# Designing a nanobody against a Pteriomorphia 3'-5' exonuclease

Target, a 3'-5' exonuclease from Pteriomorphia: MEEMQEEVNKKNDEKVQKRKEDIIKQKNTKFDKALQSAKQKFKEEKKEATSQVFDQIMNEQTKEMKFEGKLIYSSHTNDCNMLCEEIEMALCDLTEAFVGFDMEWPVSYRVGKEDKTALIQICTAPDTCYLFHISCMGCIPSNLKSLLLNKHIKKVGVNIESDIWKLERDFDIHVIDIIKNSMEDIGVLANKILGCKENWSLEGLVKHLFNHKINKDPILRKGDWSKYPLSEEQKCYAATDAYVSYKVYEKLVNM

Starting nanobody, numbered sequentially: QVQLVETGGGLVQAGGSLRLSCAASGRTFRAYYMAWFRQAPGTEREFVALIPPGGDTKYADSVKGRFVISRDNDKNMAYLQMNSLKSEDTAIYYCGAFYYSFNSGGGFELTEEYWGQGTQVTVSS

Folding the sequences together gives this model.
């Protein structure tokens, strides 16, 4: 009677002990999962905080990249021809001559219409930029055409091939030799030199390489580029794009 | 097995100089921002200096004119020259490498982040 009751009590104690062990095991599994989830959440919060701090540092007091050198504004055919001859003479002895290049034209709001190129910007040195206001000239002057076609002077810019094809549409210049031999897309070059695959804008290159910004004021960008004379703000804006293309190319080839 | 390893830390008297080096391995960091941060006991990690791929540097106000960050892309190295050291410069110094992806649609997003293990700099009076 007492021996049978003691054996039943012993079996019950063993069942209780096994249930306790199972509960502890389940709790330990839940604890391990919660610990791993907490570790992962901490990693994500640390990454987000670092990104916010670094973004603040990079954007704090960001310098503007802006042309402040000698700006040469030309609105007459004879003056443009003289200046372009001077540019070719200054660059003729360089083995790897290049210029920062950009173009401006008025915005057309009619569907399927695109105004002719009004301005061609050529940055020949860090301190020298030419603005050729060709809408005032009625045509592209012969020595400007010669400069653009010069295979020994590389034209550099972002999406520059699109601009070069526009020259053919607007002025009936045969541009295939420029495209093949004497232009460089600095976005494509940046991907090659840096070993990356980005879809670069000029602003993006300046931010990435220098942690600088450039003025992208939509009022200036969409201004009437055919109206004479250009404002001082328009001149600075236009010169800056060619200058920045020059500086980005110069940096990339010297990396 | 990307790795950043800091060297050049140690004990130095106030007014002295040290040069920290950050050796990168497992990948080239030519397209990366390189930076130095530091952490003193009981404080949060603070920015010291950065150098973009193009080389234009930025410094914390507390180190301007005393510290110079530089890089050598061919050797896959970043450096921090620390001059005129003060006791408040005592910290663990960390090298970081940061890749920002850009797309023309408007994103400039940190997509890769690497840290070294740190090197101790102790400035005694």
């Amino acid at each position: 009677m007492e021996e049978m009751q003691e054996e039943v009590n012993k079996k019950n104690d063993e069942k209780v002990q096994k249930r306790k062990e199972d509960i502890i095991k389940q709790k330990n599994t839940k604890f391990d999962k919660a610990l791993q989830s907490a570790k992962q959440k901490f990693k994500e919060e640390k990454k987000e905080a670092t990104s916010q701090v670094f973004d603040q540092i990079m954007n704090e007091q960001t310098k503007e990249m802006k042309f402040e050198g000698k700006l040469i504004y030309s609105s007459h055919t004879n003056d443009c021809n003289m200046l372009c001859e001077e540019i070719e003479m200054a660059l003729c002895d360089l083995t790897e001559a290049f210029v920062g290049f950009d173009m401006e034209w008025p915005v057309s709001y009619r569907v399927g219409k695109e105004d002719k190129t009004a301005l061609i910007q050529i940055c020949t040195a860090p301190d020298t930029c030419y603005l050729f206001h060709i809408s005032c000239m009625g045509c592209i002057p012969s020595n400007l055409k010669s400069l653009l076609l010069n295979k020994h002077i590389k034209k550099v810019g972002v999406n520059i091939e699109s601009d070069i094809w526009k020259l053919e549409r607007d002025f009936d210049i045969h541009v295939i030799d420029i495209i093949k031999n004497s232009m460089e897309d600095i976005g494509v070059l940046a991907n090659k030199i840096l070993g990356c695959k980005e879809n670069w804008s000029l602003e993006g290159l300046v931010k990435h390489l220098f942690n600088h910004k450039i003025n992208k004021d939509p009022i200036l960008r969409k201004g009437d580029w055919s109206k004479y004379p250009l404002s001082e703000e328009q001149k600075c804006y236009a010169a800056t794009d060619a200058y920045v293309s020059y500086k980005v190319y110069e940096k990339l080839v010297n990396m | 097995q990307v790795q950043l390893v800091e060297t050049g830390g140690g004990l130095v008297q106030a007014g002295g100089s040290l040069r920290l080096s950050c050796a990168a391995s497992g990948r080239t960091f030519r397209a990366y921002y390189m930076a130095w941060f530091r952490q003193a006991p009981g404080t949060e990690r603070e920015f010291v200096a950065l150098i973009p791929p193009g080389g234009d540097t930025k410094y914390a106000d507390s180190v301007k004119g005393r510290f110079v960050i530089s890089r050598d892309n061919d050797k896959n190295m970043a450096y921090l020259q620390m001059n005129s050291l003060k006791s408040e410069d005592t910290a663990i110094y960390y090298c970081g490498a940061f890749y920002y992806s850009f797309n023309s649609g408007g994103g400039f997003e940190l997509t890769e982040e690497y840290w070294g293990q740190g090197t101790q700099v102790t400035v005694s009076s």

All structures and binding outcomes here are computed, and none has been tested experimentally.

## Candidate 1

Problem: What does Y99R/S104H, in CDR3, do to the starting design?

Solution: Predicted binding is essentially unchanged, so the starting design remains the incumbent. Binder Y99 hydrogen-bonds to target E198, whereas arginine only grazes E198 and C196. At binder position 104, previously without steady contact, histidine merely brushes target N199.

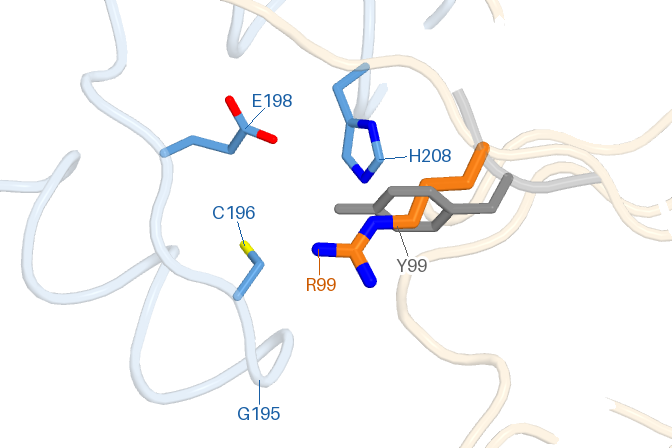
Y99R beside target C196, E198 and H208, with the old side chain gray, the new one orange and target residues blue. Only one of the repeated predictions is pictured each time, with dashes for its possible hydrogen bonds; only those that persist from model to model count as bonds in the text.

## Candidate 2

Problem: How does P53V/E113Q, spanning CDR2 and CDR3, fare?

Solution: It is predicted to weaken binding. In the incumbent, P53 rests on target H208 and E113 on target T50. The candidate cannot be placed reliably, so its contacts are unknown and neither replacement can be singled out.

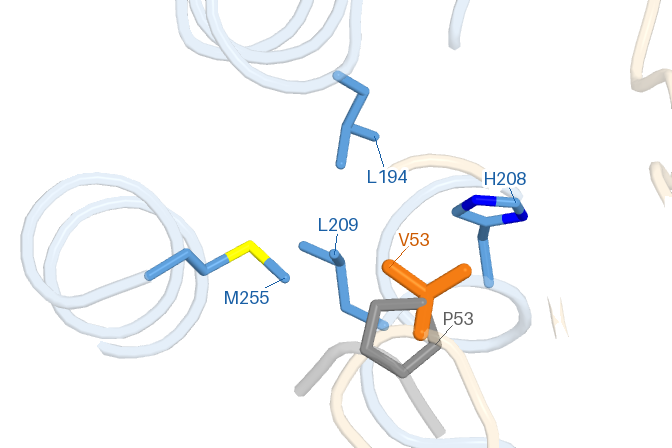
P53V near target L194, H208 and L209.

## Candidate 3

Problem: What follows from S101D in CDR3?

Solution: The result is a predicted loss. Binder S101 hydrogen-bonds to target E198. Aspartate might repel that glutamate, though the candidate's pose is too uncertain to confirm this.

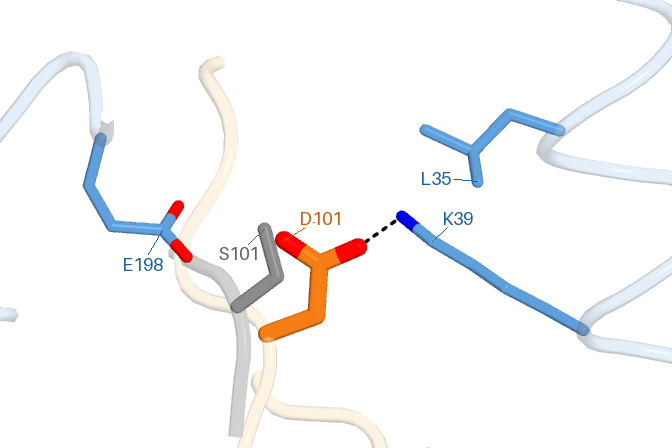
S101D with target L35, K39 and E198.

## Candidate 4

Problem: What is the effect of K58W in CDR2?

Solution: Binding is predicted to weaken. Binder K58 hydrogen-bonds to the backbone of target I57 and E60, which a rigid tryptophan probably cannot reproduce. No dependable pose is available to check.

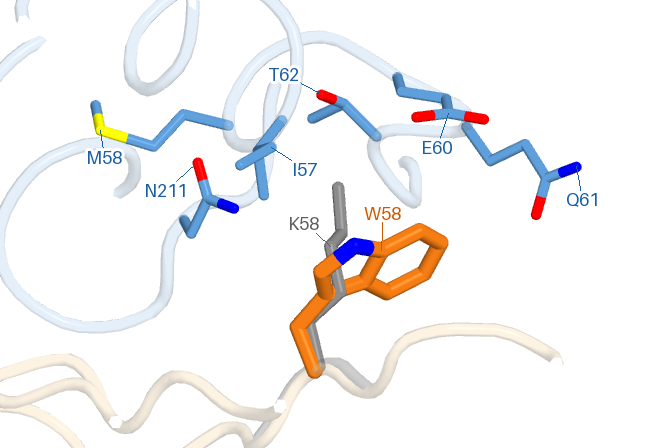
K58W laid onto the earlier design's pose, near target I57, M58 and E60.

## Candidate 5

Problem: How does Y100W in CDR3 compare with the incumbent?

Solution: The prediction is about level, and the incumbent stays. Tryptophan keeps tyrosine's packing on target F54 and M58, gives up target D55, and gains a backbone hydrogen bond to target H208. These changes may roughly cancel.

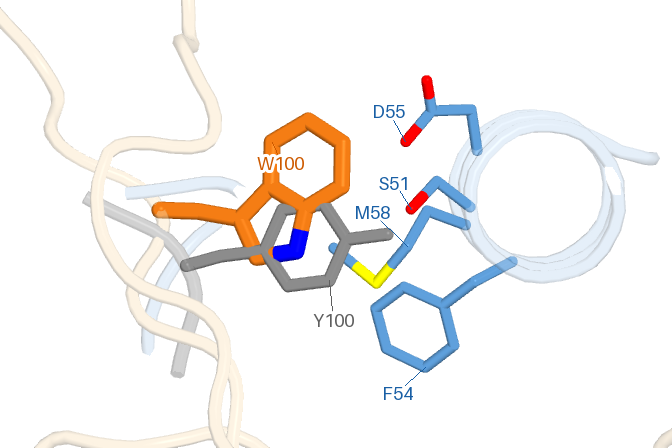
Y100W with target F54, D55 and M58.

## Candidate 6

Problem: What does P52L in CDR2 do?

Solution: It makes no appreciable predicted difference and is not kept. Proline touches target F210, and leucine reaches M58 and N211 as well. However, binder G54 loses its backbone hydrogen bond with target L209, perhaps offsetting the added packing.

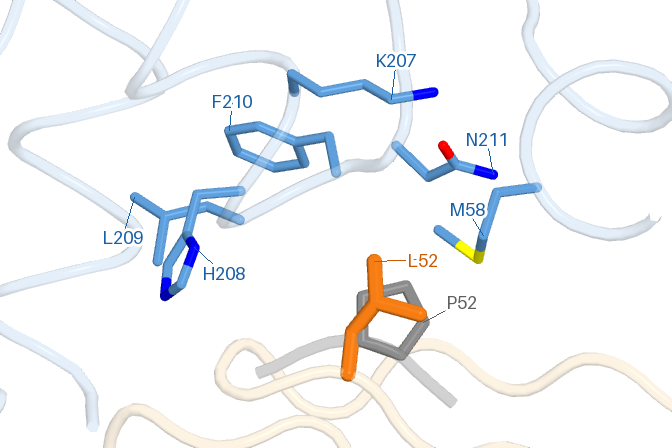
P52L among target M58, F210 and N211.

## Candidate 7

Problem: What happens with A31F/F102S, in CDR1 and CDR3?

Solution: A large predicted loss follows, with no trustworthy pose. In the incumbent, A31 sits against target L194, and F102 against target W200 and G204. Crowding at the first site or lost packing at the second could be responsible.

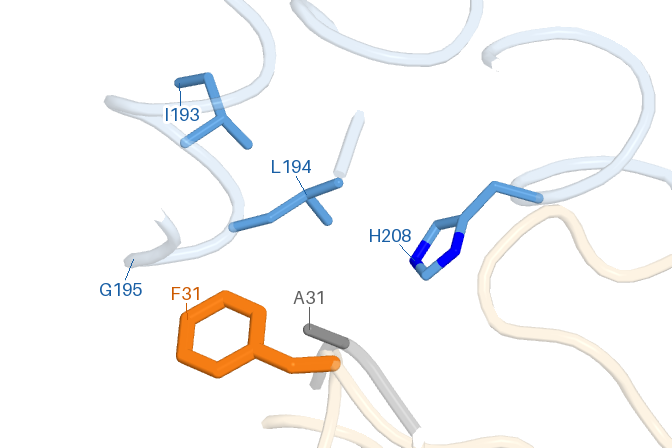
A31F laid onto the earlier design's pose, near target L194 and H208.

## Candidate 8

Problem: How does Y33H/Y100R, in CDR1 and CDR3, fare?

Solution: It is predicted to strengthen binding and becomes the incumbent. Both new side chains still lie against target F54 and M58, while the tyrosines' hydrogen bonds to the target's K207 backbone and D55 disappear. Binder R100 even sits near the like-charged target K207.

Elsewhere, binder L110 gains target F54, F102 gains target E198, and F37 shifts onto target V53. This repacking may help, but the contacts do not clearly explain the gain or assign it to one replacement.

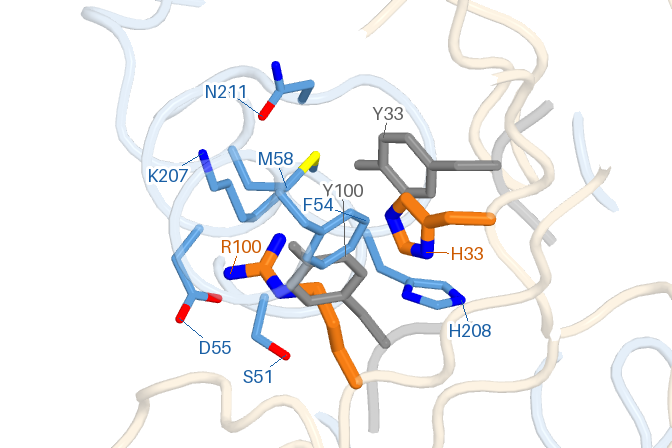
Y33H/Y100R around target F54, D55, M58 and K207.

## Candidate 9

Problem: What does S101Y/S104H in CDR3 do to the incumbent?

Solution: It is predicted to weaken binding sharply. Serine 101 only skims target E198, while tyrosine covers E198, N199 and W200, and binder H104 hydrogen-bonds to target E203. Yet the pose shifts: binder R100 leaves target M58, and F102 loses packing on target E198 and N199. The new contacts may displace more useful ones.

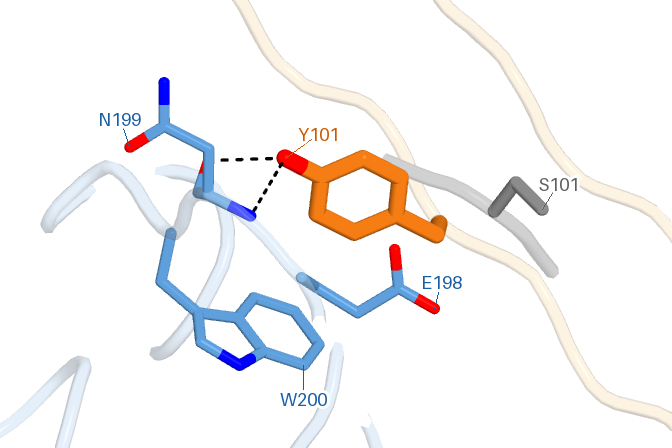
S101Y with target E198, N199 and W200.

## Candidate 10

Problem: What comes of P52F/Y99R, in CDR2 and CDR3?

Solution: The predicted loss is large. Binder P52 has no steady contact in this incumbent, and phenylalanine reaches target M58 and N211. Arginine trades Y99's packing on target C196 and hydrogen bond to E198 for a salt bridge with E198. Binder F102 again loses packing on target E198 and N199, which may matter more than the new charge pair.

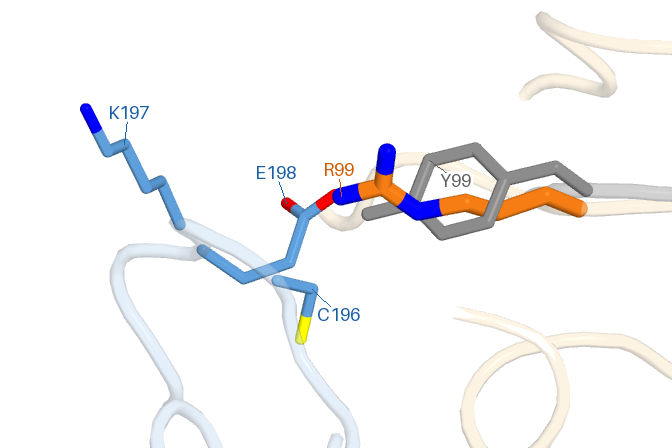
Y99R beside target C196, K197 and E198.

## Candidate 11

Problem: How does D56Y in CDR2 compare?

Solution: This is a predicted gain, and the candidate becomes the incumbent. Aspartate makes only glancing contact with target F210, N211 and H212, whereas tyrosine settles against F210 and N211. An aromatic ring probably suits this partly hydrophobic surface better than a short acid. Binder K58 also regains its hydrogen bond to the backbone of target I57.

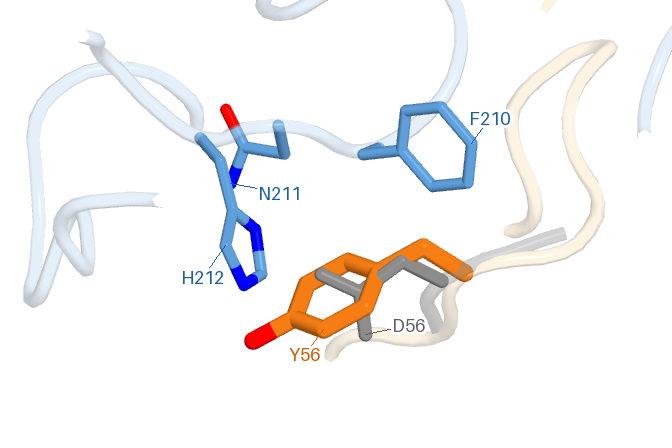
D56Y with target F210, N211 and H212.

## Candidate 12

Problem: What does S104H in CDR3 do alone?

Solution: Binding is predicted to weaken. Serine has no steady partner, while histidine touches and hydrogen-bonds to target N199. Binder R100 also gains a salt bridge with target D55. These added contacts leave the loss unexplained.

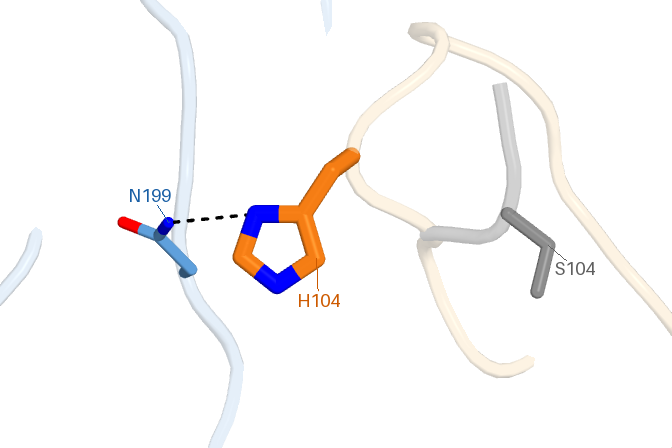
S104H near target N199, with the old binder laid onto the new pose.

## Candidate 13

Problem: What is the effect of P52F/F102Y, in CDR2 and CDR3?

Solution: The pair is predicted to strengthen binding and becomes the incumbent. Binder P52 barely reaches target H208, whereas phenylalanine lies against target M58 and N211. Binder Y102 keeps F102's contacts with target N199, W200, S201 and G204 and its backbone hydrogen bond to E198. It adds packing on E198 and a hydrogen bond to S201, plausibly through its hydroxyl.

Neither replacement is tested alone, so credit belongs to the pair. P52F also appears in candidate 10, showing that it does not guarantee a gain.

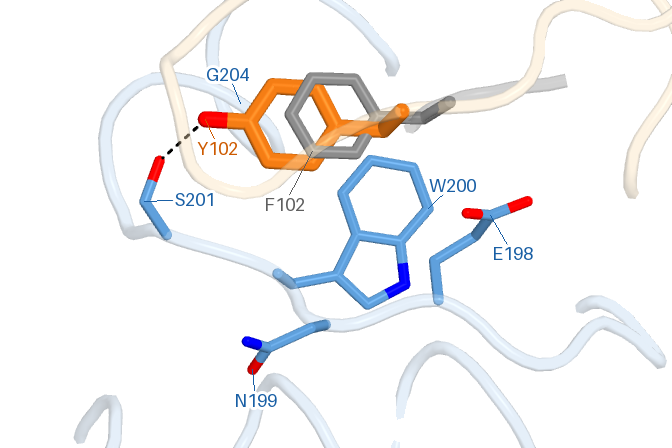
F102Y among target E198, N199, W200, S201 and G204.

## Candidate 14

Problem: How does Y99R/S104H fare on this incumbent?

Solution: Here it brings a large predicted loss. Binder Y99 rests on target C196 and hydrogen-bonds to E198, but arginine only grazes C196. Binder H104 finds no steady partner, and Y102 loses target N199. The same pair is neutral in candidate 1, so its cost appears to depend on the surrounding sequence.

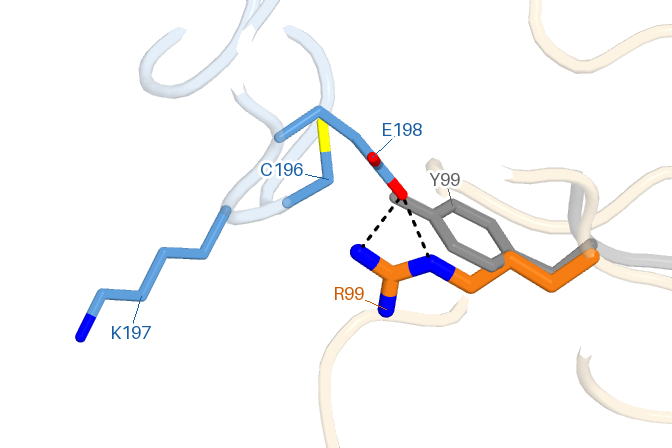
Y99R near target C196, K197 and E198.

## Candidate 15

Problem: What follows from S104H/G107D in CDR3?

Solution: Predicted binding weakens greatly. Binder H104 rests on target N199, which serine only brushes, and neither residue at binder position 107 touches the target steadily. Binder E113 loses its hydrogen bond to target T50. The contacts explain little, though replacing glycine could strain the loop.

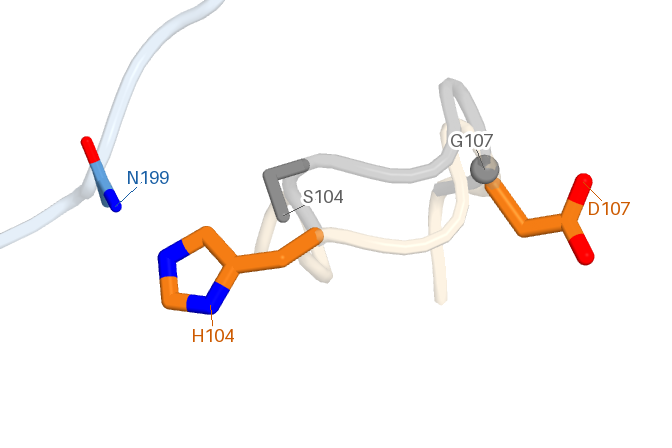
S104H/G107D near target N199.

## The resulting design

Candidate 13 is the best overall. It carries Y33H/P52F/D56Y/Y100R/F102Y, has a confidently modelled interface, and is predicted to bind far more strongly than the starting design.

Final sequence: QVQLVETGGGLVQAGGSLRLSCAASGRTFRAYHMAWFRQAPGTEREFVALIFPGGYTKYADSVKGRFVISRDNDKNMAYLQMNSLKSEDTAIYYCGAFYRSYNSGGGFELTEEYWGQGTQVTVSS

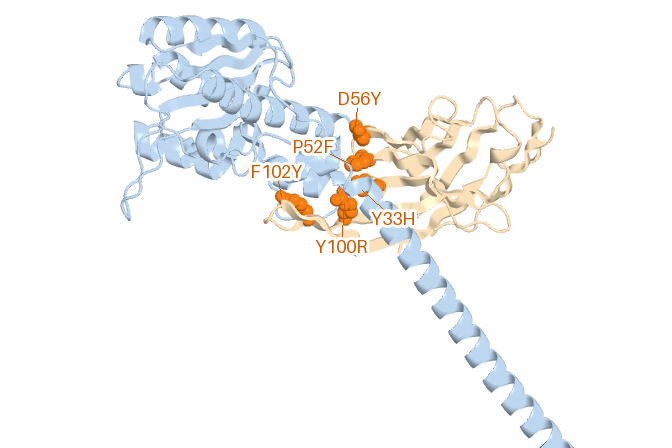
The whole final complex, with the target pale blue, the binder pale orange and side chains that differ from the start as orange spheres.

## What this target wants

The predictions favor covering the target's hydrophobic F54 and M58 with rings and long side chains, supplied by binder H33, L50, F52, F98, R100 and L110. Beside this patch, they favor aromatic Y56 against target F210 and N211, the only gain traced to a single replacement.

Along target C196 to G204, they favor aromatics that also hydrogen-bond: binder Y99 to target E198, and Y102 to target S201. They also favor keeping binder K58 for target I57 and E60, and a small, neutral serine at binder position 101. Binder A31, P53, G107 and E113 seem worth keeping, although each is changed only within a losing pair.

The predictions argue against K58W, S101D and S104H, and Y99R never features in a gain. Extra hydrogen bonds or salt bridges are not enough, especially when binder position 102 loses its packing.